The target was a bacterial mannan-binding protein domain-containing protein, possibly just one domain of it: MAKFTVDVPAGPIFNQEDAEKKCPIVCAAHLGKWNGQWTTVVPGAMSVCGCEYDTDNTGTTELILDVVAGPIWNQDDAKVKCPIVCASYGGEWTGEWHTPEETWGKMSVCQCKFKF

The starting design was an 80-residue minibinder: SRLEREIRRLLRENPEARRLGLRMLRLLREGRMSRHLYAEAIQESSRIAMKIIMAGDWRMLEKFAKIMAKLRDMYEAAHQ

The site centered on a target helix carrying I25, A28, A29 and H30, with L31 in the loop just beyond and P9, Y53 and L63 on nearby strands. The binder met it mainly with its third and fourth helices. All structures and binding outcomes here are computed predictions, not measurements. Each variant made one substitution in the best design so far, called the parent.

The first variant was M24L, in the binder's second helix, where methionine had packed against the target's L31. The predicted verdict was reduced binding. The variant had no reliable pose, so its contacts are unknown. Leucine is similarly hydrophobic, but its shorter, branched chain may have reached L31 less well.

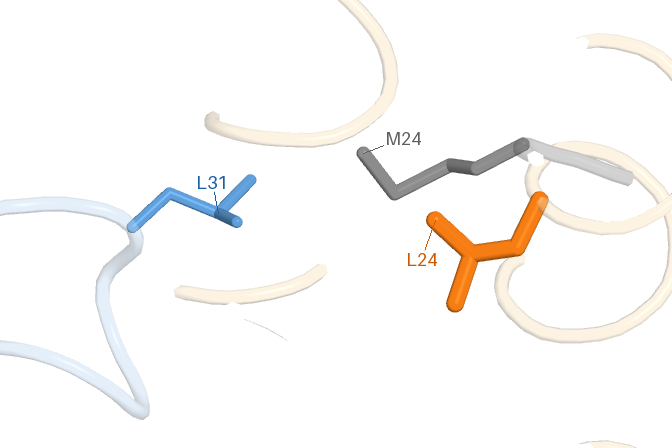
M24L beside the target's L31, overlaid on the parent's pose, with the old side chain gray, the new one orange and target residues blue. Dashes in these pictures mark polar contacts in a single prediction; the text goes by what most predictions agree on, which may be fewer bonds.

A65T changed a fourth-helix alanine that rested against the target's I25, A28 and A29. Modeled binding worsened, and the binder could not be placed with confidence. Threonine adds a branch right beside the backbone, and there was probably little room for it between the two helices.

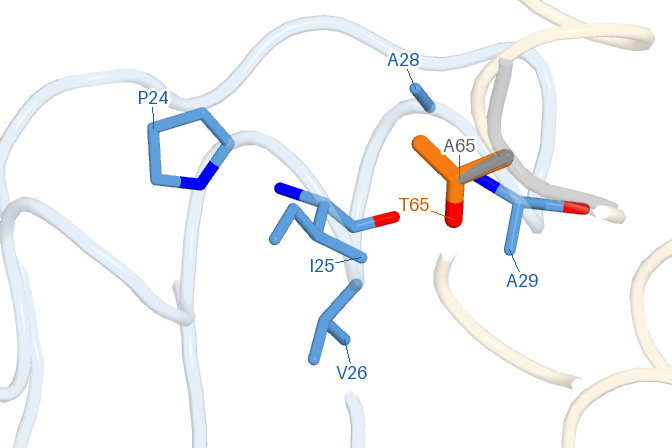
A65T overlaid on the parent's pose, near the target's I25, A28 and A29.

In the third helix, Q43N shortened a glutamine that lay against the target's L63 and I64 and hydrogen-bonded to the I64 backbone. The binder was expected to bind less tightly, with no dependable pose. Asparagine offers the same amide on a chain one carbon shorter, which may have left that backbone out of reach.

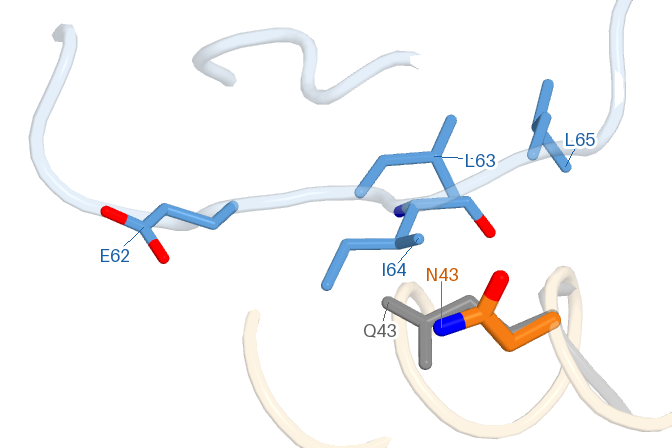
Q43N overlaid on the parent's pose, alongside target residues E62 to L65.

M68V replaced a fourth-helix methionine that touched the target's A29 and L31. The prediction was weaker binding, and the pose was uncertain. Valine probably could not span the same hydrophobic patch, and it is also less comfortable in a helix.

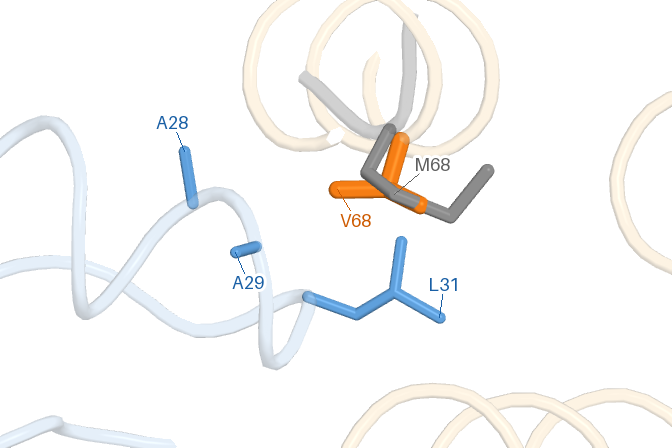
M68V overlaid on the parent's pose, with the target's A28, A29 and L31.

One turn earlier, F64R exchanged a ring that packed on the target's A29 for arginine. Computed binding declined, and no convincing complex emerged. Alanine's methyl group offers nothing to a charge, so the substitution likely gave up nonpolar packing without compensation.

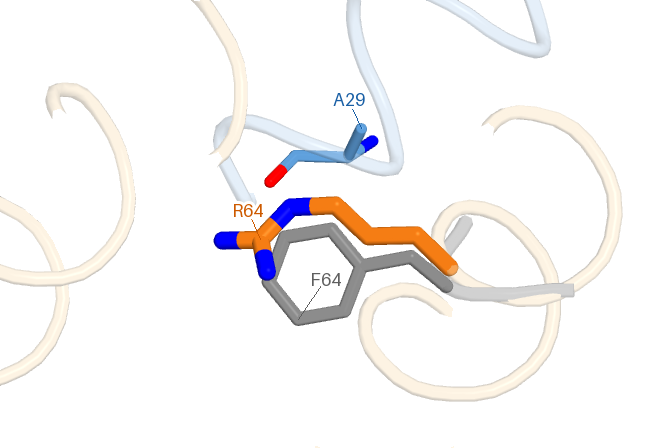
F64R overlaid on the parent's pose, next to the target's A29.

S46M altered a third-helix serine that both packed against the target's H30 and hydrogen-bonded to it. This variant was expected to hold the target less tightly, and its placement was unreliable. Methionine lacks the hydroxyl and needs much more space, and either difference could have mattered.

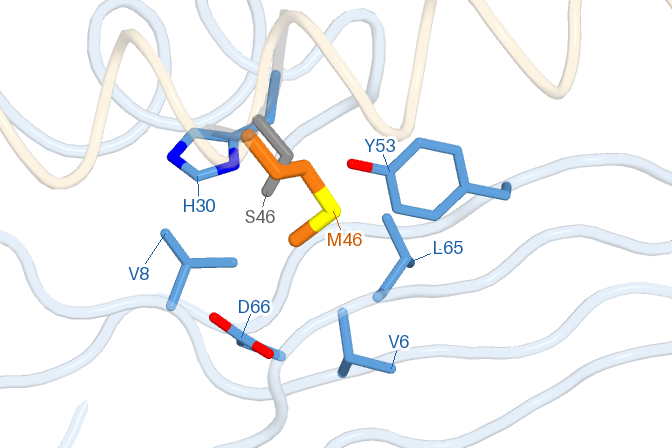
S46M overlaid on the parent's pose, among target residues including H30, Y53 and L65.

A65V returned to the alanine facing the target's I25, A28 and A29. The predicted result was reduced binding, again without a trustworthy pose. Valine has roughly threonine's shape but no hydroxyl, which suggested that bulk, more than polarity, was the trouble here.

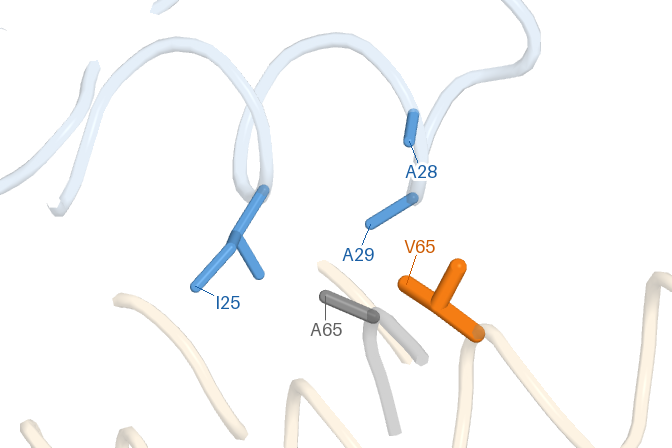
A65V with the target's I25, A28 and A29.

A65M put a long, flexible side chain against those same target residues. Binding worsened in the model, and the pose remained unresolved. Methionine is unbranched and suits helices, so branching alone seemed unable to explain this position's behavior.

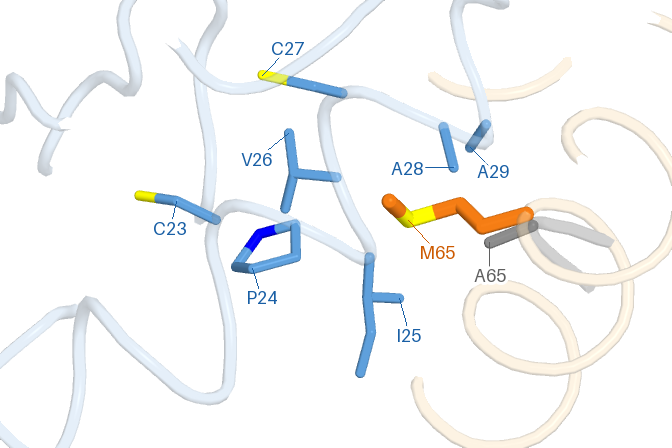
A65M overlaid on the parent's pose, beside target residues C23 to A29.

A65G removed the methyl group with which that alanine touched the target's I25, A28 and A29. The binder was expected to bind much more tightly, and this variant became the parent. Glycine only grazed those residues, but contacts changed elsewhere. The binder's A39 now packed on the target's F116, and its S45 hydrogen-bonded to the target's A29 backbone. Meanwhile, the binder's W58 lost the target's V26, and its L61 lost I25.

Glycine usually costs a helix some stability. Here, even alanine may have been a small wedge between the proteins, and removing it may have let the whole binder settle better.

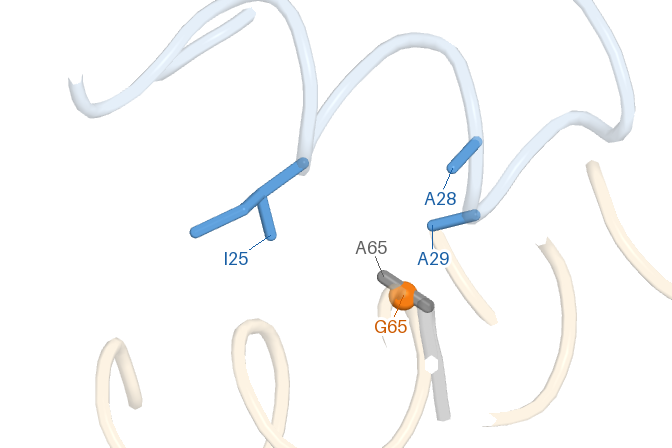
A65G with the target's I25, A28 and A29.

R72K changed a fourth-helix arginine that packed on the target's L31 and K33 and hydrogen-bonded to the G32 backbone. The predicted verdict was sharply reduced binding, with no credible pose to inspect. Lysine keeps the positive charge, so charge alone was evidently not enough, but the contacts did not explain a drop this large.

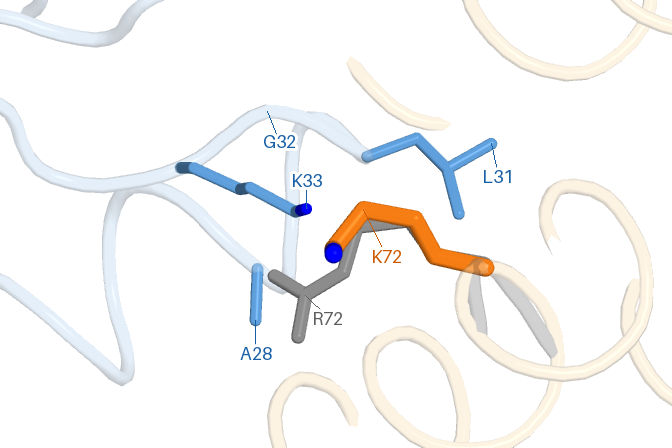
R72K overlaid on the parent's pose, with the target's A28, L31, G32 and K33.

G65K placed lysine where the parent's glycine just brushed the target's I25, A28 and A29. Modeled binding fell steeply, and no reliable arrangement was found. A long, charged side chain would probably crowd this tight, nonpolar spot.

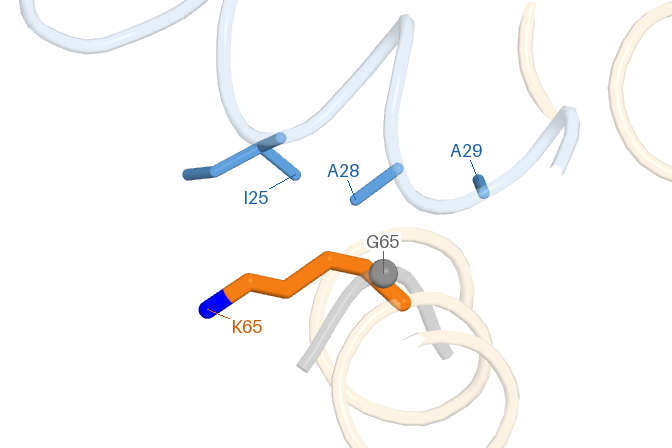
G65K facing the target's I25, A28 and A29.

I53T made a third-helix residue smaller and more polar, at the point where isoleucine packed on the target's P9 and A10. The binder was expected to bind more tightly, and the substitution was carried forward into the new parent. Threonine touched the same residues, so the contacts alone did not account for the gain. It may have kept the useful branched shape while fitting more easily against the strand.

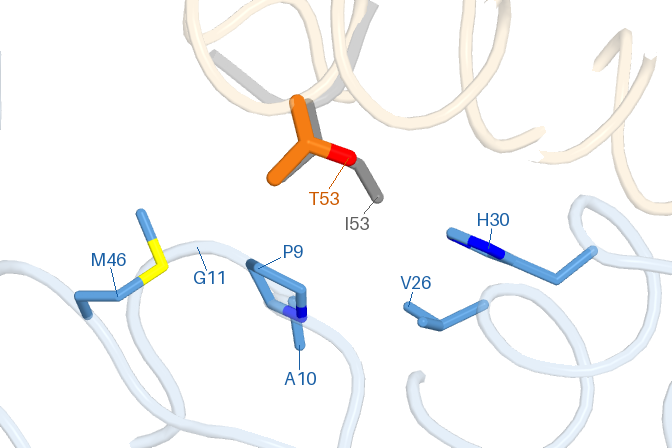
I53T with nearby target residues, including P9, A10 and G11.

S45A removed the hydroxyl from a third-helix serine that hydrogen-bonded to the target's A29 backbone and packed on L31. Predicted binding was essentially unchanged, so the parent kept serine. Alanine retained the L31 contact and lost the hydrogen bond. That bond had appeared with A65G, but it was apparently not needed to sustain the gain.

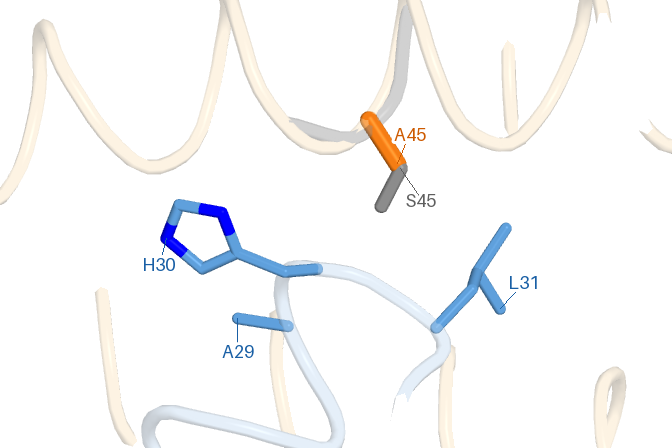
S45A beside the target's A29, H30 and L31.

R35K came near the start of the third helix. In the starting design this arginine had formed a salt bridge with the target's D56, but in the current parent it hydrogen-bonded to the backbones of D54 and F116 and packed on F116. Computed binding held about level, and arginine stayed. Lysine kept both kinds of contact with F116 and traded the D54 bond for a salt bridge to D56. Either long, positive side chain seemed able to find partners in this acidic corner.

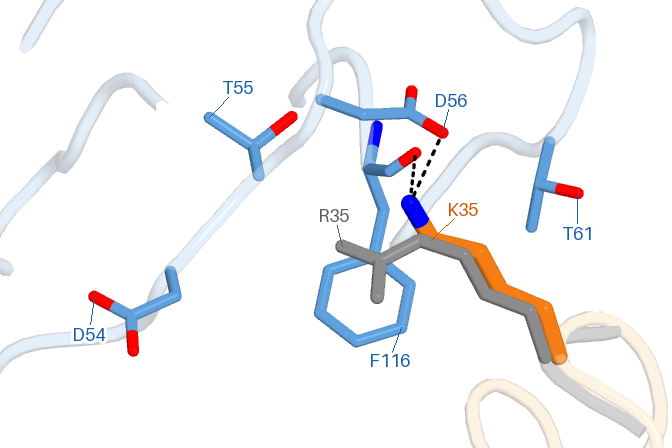
R35K with target residues including D54, D56 and F116.

A69R enlarged a fourth-helix alanine that only lightly touched the target's A28. The binder was expected to bind far less tightly. Its pose shifted, and the arginine made no consistent contact with the target. Position 69 lies one turn from G65 on the same face, so a large side chain may have been incompatible with that close approach.

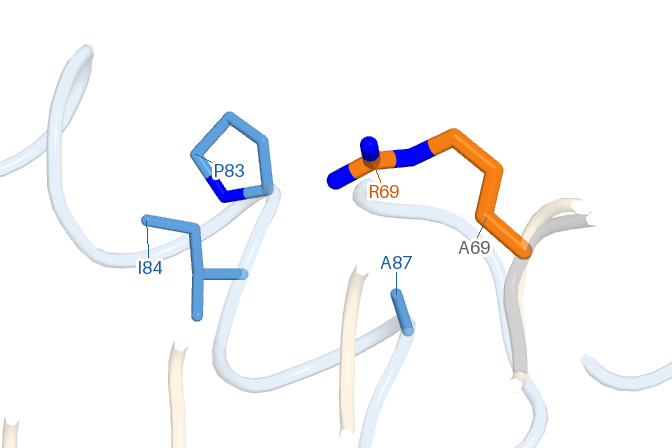
A69R with the target's P83, I84 and A87, showing the parent binder overlaid on the variant's pose.

R72M revisited the arginine that lay on the target's L31 and K33 and bonded to the G32 backbone. The predicted verdict was little change, and the parent was retained. Methionine lost the hydrogen bond but packed on A28, L31, G32 and K33, which may have made up the difference. Neither the charge nor that bond appeared essential. Lysine's poor showing remained unexplained, though its compact charge might sit badly against L31 and near K33.

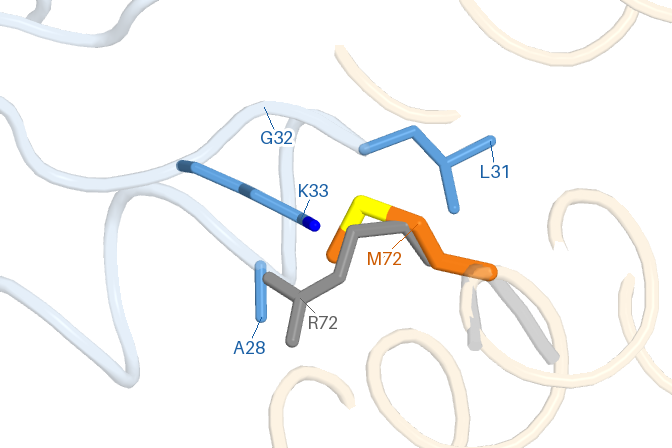
R72M with the target's A28, L31, G32 and K33.

G65F put an aromatic ring in place of the glycine skimming the target's I25, A28 and A29. Modeled binding worsened greatly, and the complex could not be confidently placed. As with the other enlargements here, lack of space was the likeliest cause, even for a hydrophobic residue facing a hydrophobic surface.

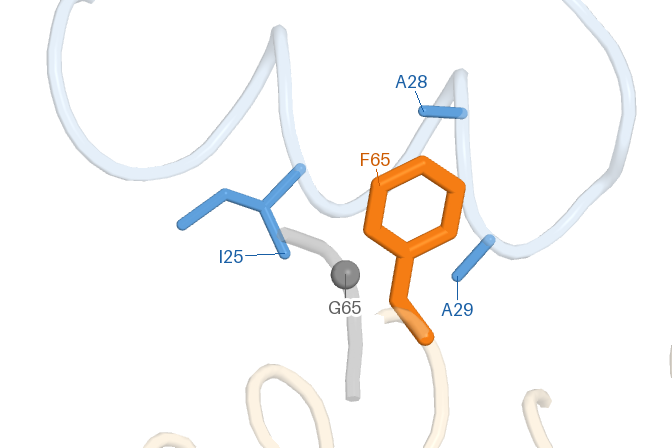
G65F facing the target's I25, A28 and A29.

The best design overall carried A65G and I53T, had a confidently modeled interface, and was predicted to bind far better than the start: SRLEREIRRLLRENPEARRLGLRMLRLLREGRMSRHLYAEAIQESSRIAMKITMAGDWRMLEKFGKIMAKLRDMYEAAHQ

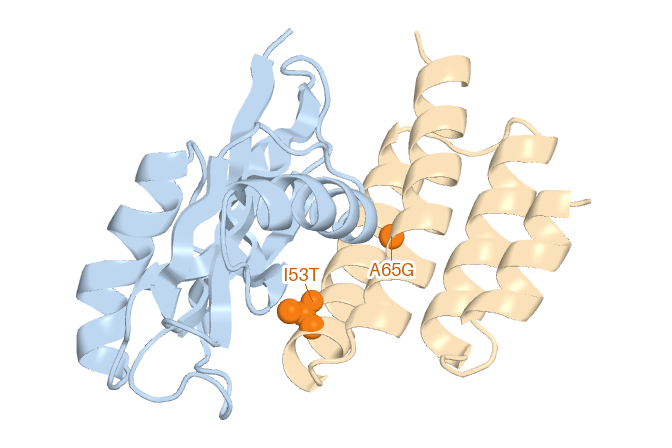
The final complex, with the target pale blue, the binder pale orange and the substituted positions 53 and 65 as orange spheres.

For this target, the predictions favor a close fit to the helix at I25, A28 and A29. The binder did best with glycine at 65, where alanine was second best and every larger residue tried did worse. Position 69 favored alanine over arginine. Around that tight spot, the models favor substantial nonpolar side chains: F64 on the target's A29, M68 on A29 and L31, and M24 on L31. The binder's I42, M50, M54 and W58 also supplied packing, and E76 paired with the target's K33, though none of these was varied.

Along the binder's third helix, the predictions favor glutamine at 43 to reach the target's I64 backbone, a small hydrogen-bonding serine at 46 for H30, and threonine over isoleucine at 53 against P9 and A10. There was latitude for arginine or lysine at 35, serine or alanine at 45, and arginine or methionine at 72. The models argue against bulk at 46, 65 and 69, shorter side chains at 24, 43 and 68, arginine at 64 and lysine at 72.